# Side-chain replacements in a minibinder against eS24

The target is small ribosomal subunit protein eS24 from Candidatus Bathyarchaeota archaeon.

Target sequence: MQIKIISETYNPLLKRKEITFEINHTQTGGTPSRFEVRKALAQIAKADLDRVYIRKFETKTGTMTAVGTANIYDAVEQAKLVEPKYIILRNQPPEKPKEEEGEESK

Starting binder: GEDREKLIVNFAVNGEALLRYYREKGYYRLAERLERAIDRLKRKYDYEKLYEKYKKEVPPVKGSSFSIETAIILIRAFEKFLEQQ

Modelled complex:
């Protein structure tokens, strides 16, 4: 997976970077998971994982390229105040099998 | 802690800028909602003391620089912050 930041704008009102990124997944042969993208973007942006939130990404029709958006907050508390809960939940690590209790820590 | 105190100042400073902009543009419902949140914040905390402590770390922003969607997100975060305590 090759990920590139296309645009990066800081929103001082919300205390976050608003990022548009591009993924080339020709080498992997499949669309990467949301959590894999989150980790890769965090590495490229040199940001803590818990401050990075993938909003969406979708593959361009007829290509091996996906385009997406993400937010990188200045602080985890800021992210919890601003980012919708459904986005926070979608960005969590993959679930363990359901026969285990859902009490696992983050 | 210090992070929460900065958030208080940040919400008030940016809230005041957005309030002025919304009144000018005729978005009175949003302006009223924002004004109520600012008033609640200033009654709940010793805002003048916190502002003097953090004013250099929370530069004002131009309300006209942001979409209505961004402003609604800020208002919701502001209200959520006030409900946590």
């Amino acid at each position: 997976m090759q990920i590139k930041i296309i645009s990066e704008t800081y929103n001082p009102l919300l205390k976050r970077k608003e990022i548009t990124f591009e993924i080339n997944h020709t080498q992997t042969g499949g669309t990467p998971s949301r959590f894999e993208v989150r980790k890769a973007l965090a590495q490229i942006a040199k940001a803590d994982l818990d401050r990075v939130y993938i909003r969406k990404f979708e593959t361009k029709t007829g290509t091996m390229t996906a385009v997406g958006t993400a937010n990188i907050y200045d602080a985890v508390e800021q992210a919890k105040l601003v980012e919708p809960k459904y986005i926070i939940l979608r960005n969590q690590p993959p679930e363990k099998p359901k026969e285990e209790e859902g009490e696992e820590s983050k | 802690g210090e992070d929460r105190e900065k958030l208080i100042v940040n919400f008030a400073v940016n809230g005041e800028a957005l309030l002025r902009y919304y009144r000018e543009k005729g978005y009175y419902r949003l302006a009223e909602r924002l004004e109520r949140a600012i008033d609640r914040l200033k009654r709940k905390y010793d805002y003048e003391k916190l502002y003097e402590k953090y004013k250099k770390e929370v530069p004002p922003v131009k309300g006209s620089s942001f979409s209505i969607e961004t402003a609604i997100i800020l208002i919701r975060a502001f209200e959520k912050f006030l409900e946590q305590q």

All structures and binding effects here are computed from modelled interfaces, not measured.

## Helix 1 and target L13

The first design pairs N14L, in binder helix 1, with Q84V, near the end of helix 4. All told, the N14L/Q84V variant is predicted to bind more weakly than the starting binder, which remains the incumbent, the best design so far. Binder N14 rests against target L13, while Q84 only grazes target L81. The variant cannot be placed on the target with confidence, so its new contacts are unknown, and this design alone cannot tell us which replacement is responsible.

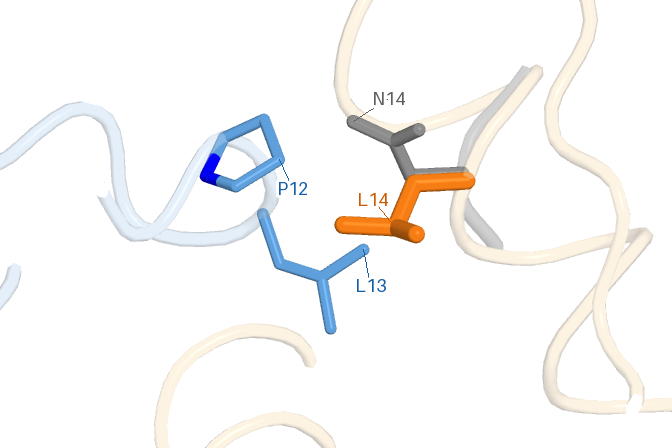
N14L laid onto the incumbent's pose near target P12 and L13, with the old side chain in gray, the new one in orange and target residues in blue. Throughout, dashed lines are the polar contacts of just the one model drawn; a bond that most other predictions lack is treated as absent in the text.

For N14Y on its own, the model expects binding to fall. A compact amide beside target L13 becomes a large aromatic ring, and no reliable pose emerges. There may simply be too little room for tyrosine.

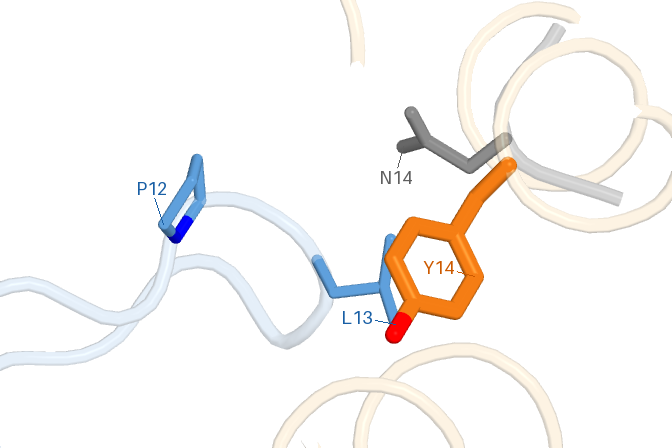
N14Y superimposed on the incumbent's pose, with target P12 and L13.

From what the model says, L18K, a turn further along helix 1, likely diminishes binding. Binder L18 also leans on target L13, and the lysine variant's placement is uncertain. A plausible cost is putting a charge, which prefers water, against a hydrocarbon side chain that offers nothing in return.

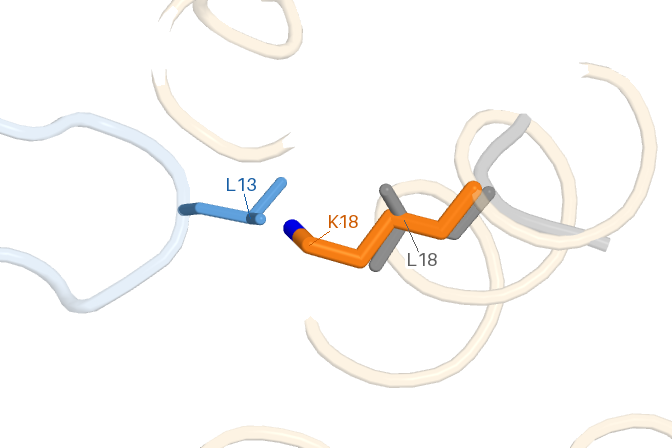
L18K laid onto the incumbent's pose beside target L13.

Next is N14I/Q84M, and on balance its predicted binding is weaker. With no trustworthy pose, we cannot see what becomes of the contact with target L13 or the faint one with target L81. Leucine, tyrosine and isoleucine at binder position 14 all appear in losing designs, which suggests that asparagine's size or polarity suits the spot, although only tyrosine is tested alone.

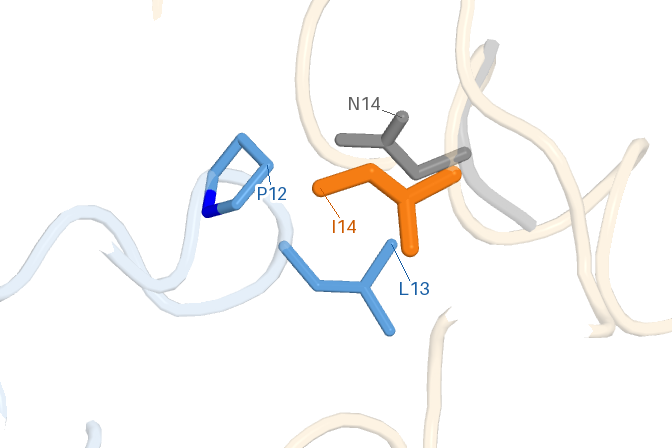
N14I overlaid on the incumbent's pose, with target P12 and L13.

## Helix 4 and target L14, L81 and V82

For Q84V alone, the model expects binding to hold, so the incumbent stays. Glutamine only brushes target L81, and valine makes no lasting contact. Elsewhere, binder F66 loses touch with target P12 at no evident cost. Position 84 looks peripheral, which points to N14L as the likelier problem in the first design.

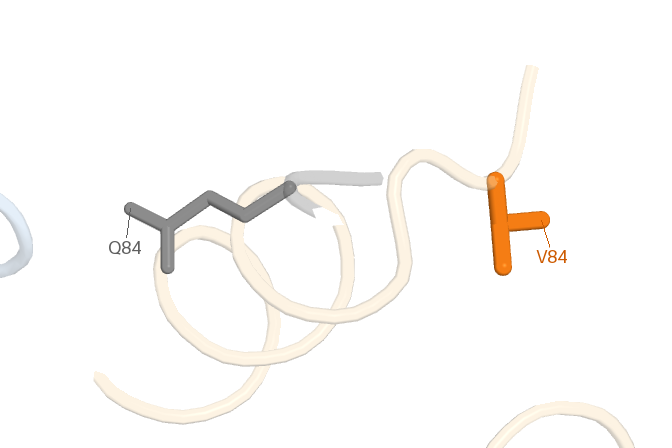
Q84V with the old binder laid onto the new pose and no target residue near enough to draw.

The helix 4 pair I73Q/A77L likely diminishes binding, going by the model. In the incumbent, I73 sits against target L14, and A77 nestles against target L81 and V82. The variant has no dependable pose. Glutamine may spoil a nonpolar contact, or leucine may crowd a space that fits alanine, but the two effects cannot be separated.

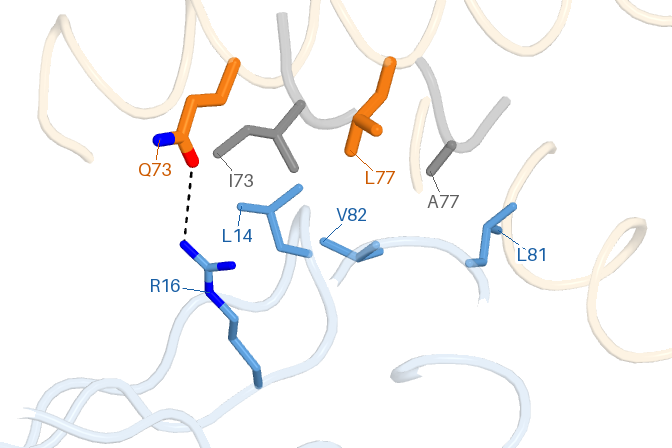
I73Q/A77L with target L14, R16, L81 and V82.

## The binder loop and the first turns of helix 1

V61W/F66V changes two positions in the binder loop. Taken together, the replacements give stronger predicted binding, and this design becomes the incumbent. V61 only skims target P12 and L13, whereas W61 settles against L13. F66 spans target N11, P12 and L13, whereas V66 keeps just L13. Binder L18 also loses its contact with that leucine. Redistributing bulk may help the loop fit around target L13, but neither replacement can take the credit alone.

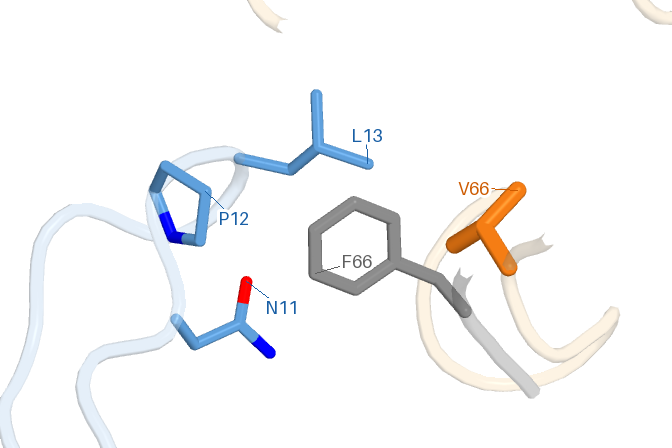
F66V with target N11, P12 and L13.

With L7Y, early in helix 1, the model expects binding to drop below that of the new incumbent. Binder L7 lies against target E77, presumably using the glutamate's nonpolar stem. Tyrosine is longer and more rigid and may not fit there, though there is no reliable pose to check that against.

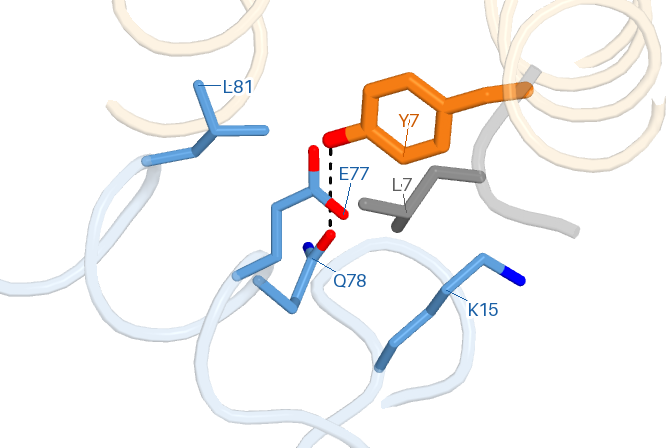
L7Y with target K15, E77, Q78 and L81.

Back in the loop, the model says V66W likely diminishes binding a great deal. Valine contacts target L13, while the tryptophan variant finds no convincing placement. With tryptophan already at binder position 61, a second one may overfill the space around that leucine.

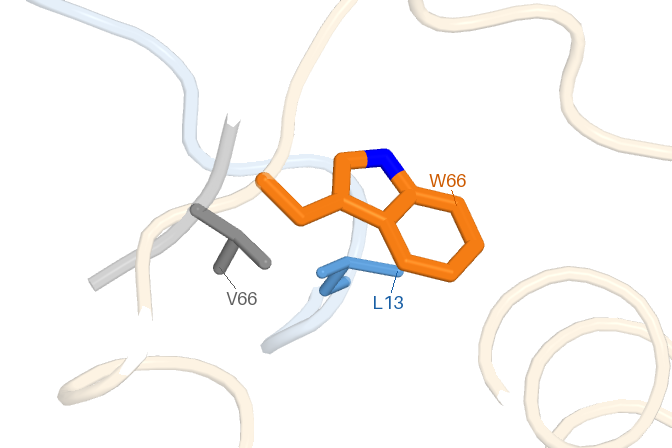
V66W beside target L13.

All told, the W61E variant is predicted to bind far more weakly. It trades a broad ring lying on target L13 for a carboxylate, and the pose becomes uncertain. A reasonable inference is that this nonpolar patch tolerates charge poorly. That does not show that the position needs tryptophan in particular.

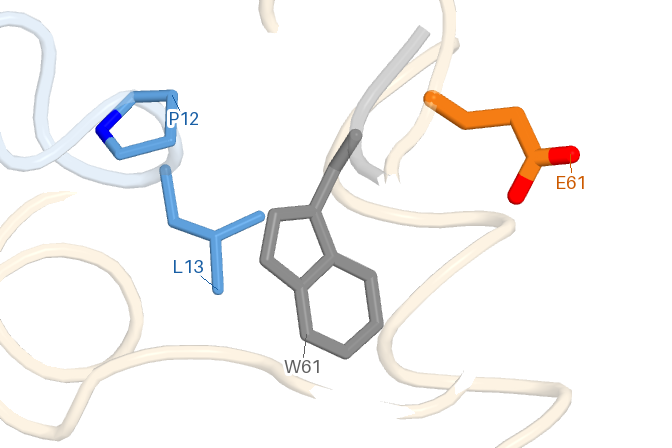
W61E laid onto the incumbent's pose, with target P12 and L13.

For F11L in helix 1, binding is expected to stay about level. Leucine meets target L81 just as phenylalanine does, so either hydrophobic side chain seems adequate. Binder L7 also picks up target L81, and W61 picks up target P12, yet the added contacts bring no clear gain. The incumbent keeps F11.

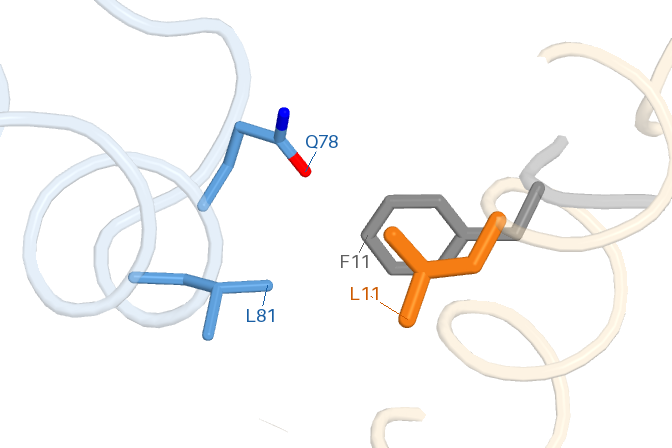
F11L with target Q78 and L81.

By the model's account, the neighboring replacement N10M likely weakens binding sharply. Binder N10 has only a glancing contact with target K15, and the methionine variant cannot be positioned reliably. The contacts do not explain so large a loss.

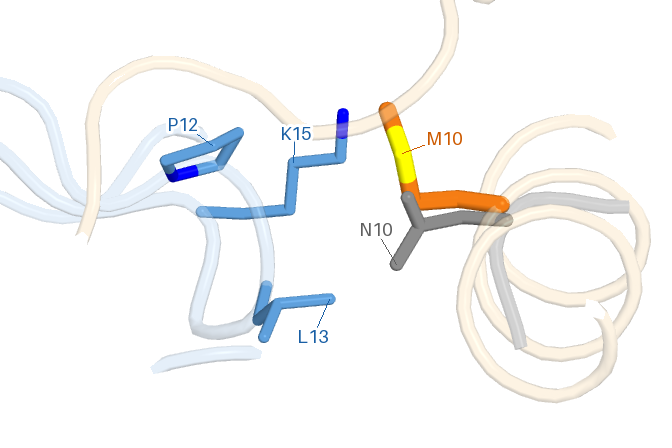
N10M superimposed on the incumbent's pose, with target P12, L13 and K15.

## The helical face over the target's leucines

Overall, the L74F variant in helix 4 is predicted to bind more strongly. In the incumbent, L74 touches target L14, while the new phenylalanine lies against target L13. The larger, flatter side chain probably covers this hydrophobic stretch better. L74F is carried forward with V61W/F66V.

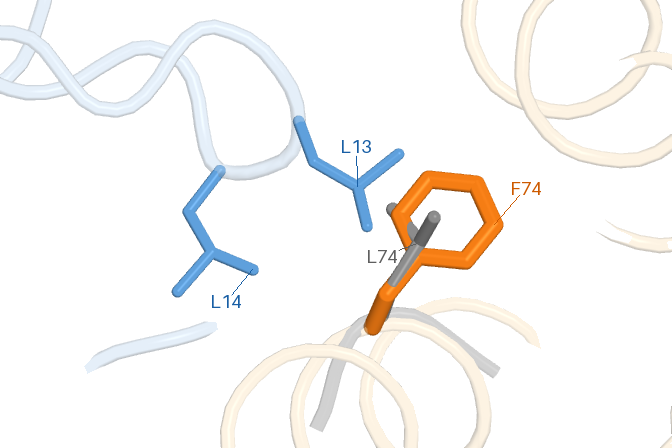
L74F with target L13 and L14.

For K80F, further along helix 4, the model expects binding to hold. Binder K80 hydrogen-bonds to the backbone of the target's own K80 and rests on target L81. Phenylalanine keeps only the L81 contact. Better nonpolar packing may offset the lost bond, or the bond may be worth little to begin with. The incumbent retains lysine.

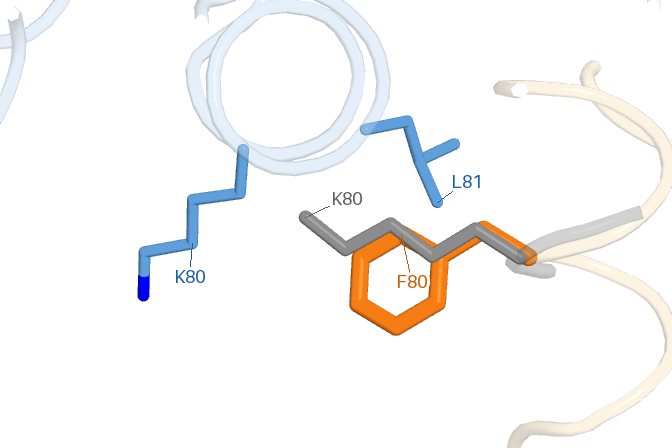
Binder K80F with target K80 and L81.

From what the model says, N10L/L18A in helix 1 likely diminishes binding severely. In this incumbent, N10 lies against target K15 and L18 is back on target L13, but the variant has no credible pose. Alanine removes much of a hydrophobic side chain, while leucine removes a polar amide. Either could matter, although N10M already suggests that position 10 dislikes a greasy substitute.

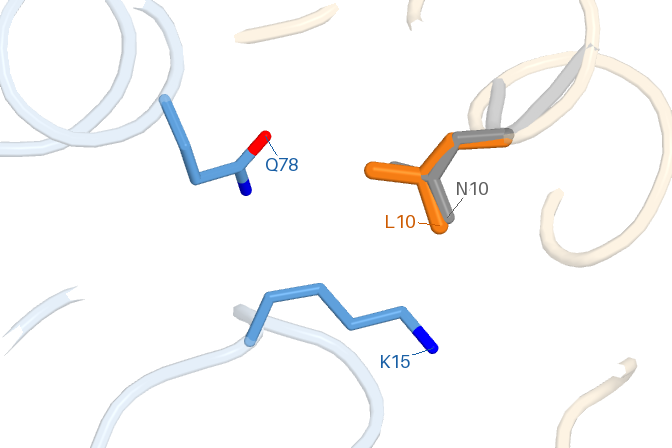
N10L overlaid on the incumbent's pose, with target K15 and Q78.

The A77W variant, in helix 4, comes out with far weaker predicted binding. Alanine reaches target L81 and V82 with just a methyl group, implying that the helix runs very close to the target here. Tryptophan yields no reliable pose and probably holds the surfaces apart. The loss with I73Q/A77L fits the same reading.

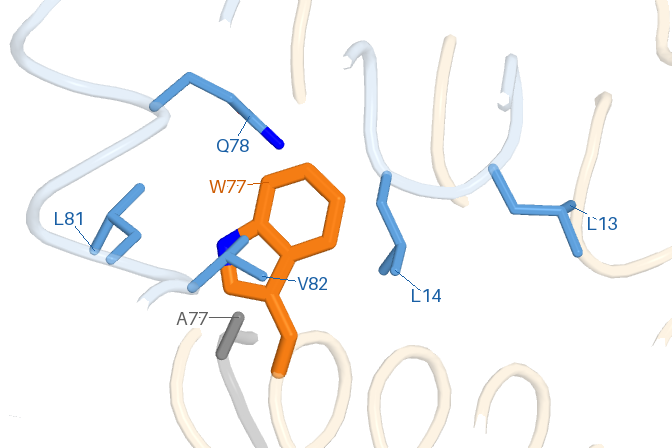
A77W with target L13, L14, Q78, L81 and V82.

## Around target N11, P12 and E77

For T70D in helix 4, the model expects binding to rise. Threonine touches target L13 and L14. Aspartate keeps L14 and adds a hydrogen bond to target N11. There are apparent costs: the carboxylate sits near the like charge of target E18, and binder N14 and W61 both lose contact with target L13. The new bond plausibly outweighs these, and T70D joins the incumbent.

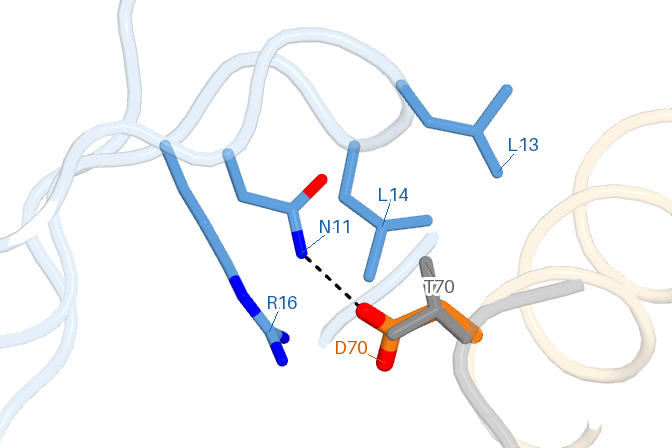
T70D with target N11, L13, L14 and R16.

According to the model, D3E at the start of helix 1 likely has no real effect on binding. Aspartate hardly reaches target E77. The longer glutamate makes proper contact, but also brings two negative charges together. The effects may cancel, and D3 stays.

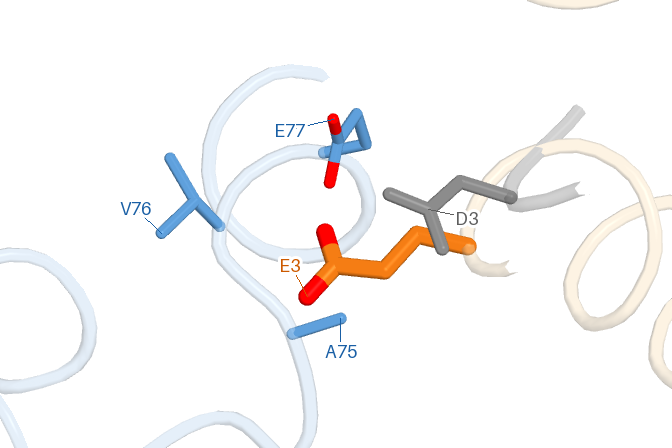
D3E with target A75, V76 and E77.

W61V returns that loop position to its starting residue. All told, the variant is predicted to bind far more strongly, and it becomes the incumbent. W61 had been left resting on target P12 alone, whereas valine reaches both P12 and L13. Helix 1 gains as well: binder D3 meets target A75, N10 hydrogen-bonds to the backbone of target L13, and N14 regains its contact with that leucine.

The smaller side chain may let the whole binder seat more closely. Valine only skims this patch in the starting binder, so its value seems to depend on the replacements around it. It is also nonpolar, which may be why it succeeds where glutamate, in an earlier background, does not.

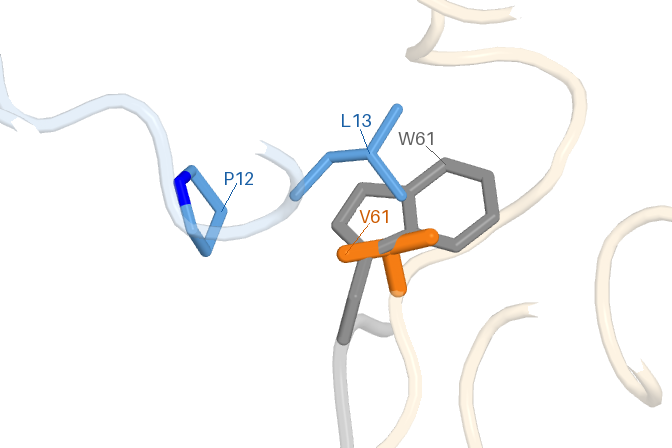
W61V with target P12 and L13.

## The interface as a whole

The best design differs from the start by F66V/T70D/L74F. Its predicted binding is far stronger, and its interface is modelled with confidence.

Final sequence: GEDREKLIVNFAVNGEALLRYYREKGYYRLAERLERAIDRLKRKYDYEKLYEKYKKEVPPVKGSSVSIEDAIIFIRAFEKFLEQQ

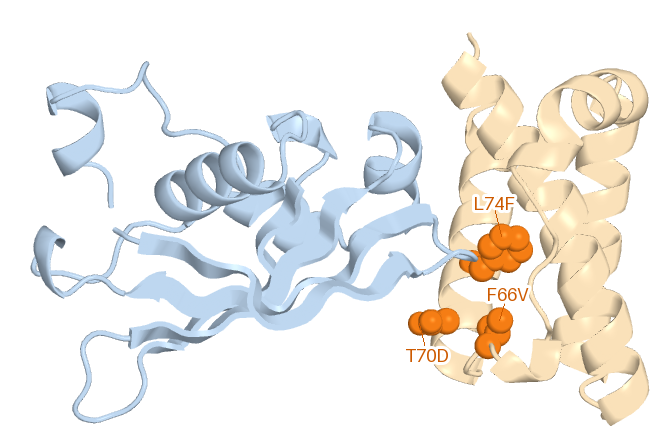
The whole final complex, with the target in pale blue, the binder in pale orange and the side chains of F66V/T70D/L74F as orange spheres.

The predictions favor a binder that covers two hydrophobic patches. The first is the target loop from P12 to L14, met by binder L18, V61, V66, I73 and F74, along with the compact amide of N14. The preferred combination is small nonpolar side chains at 61 and 66 with an aromatic ring at 74. The second patch, target L81 and V82, is met by binder L7, F11, A77, K80 and F81. Here alanine is favored at 77 and leucine over tyrosine at 7, while 11 also accepts leucine and 80 accepts phenylalanine.

Around these patches, the models favor short polar side chains with specific partners: binder D70 for target N11, and binder N10 for the backbone of target L13. Binder R4 forms a salt bridge with target E77, though no replacement tests its worth. Binder positions 3 and 84 are indifferent to the single replacements tried.

The predictions argue against charge at binder positions 18 and 61, greasy or bulky substitutes for the asparagines at 10 and 14, and tryptophan at 66 or 77. They also disfavor tryptophan at 61 once D70 and F74 are present, so a replacement that arrives in a winning pair is worth retesting when its surroundings change.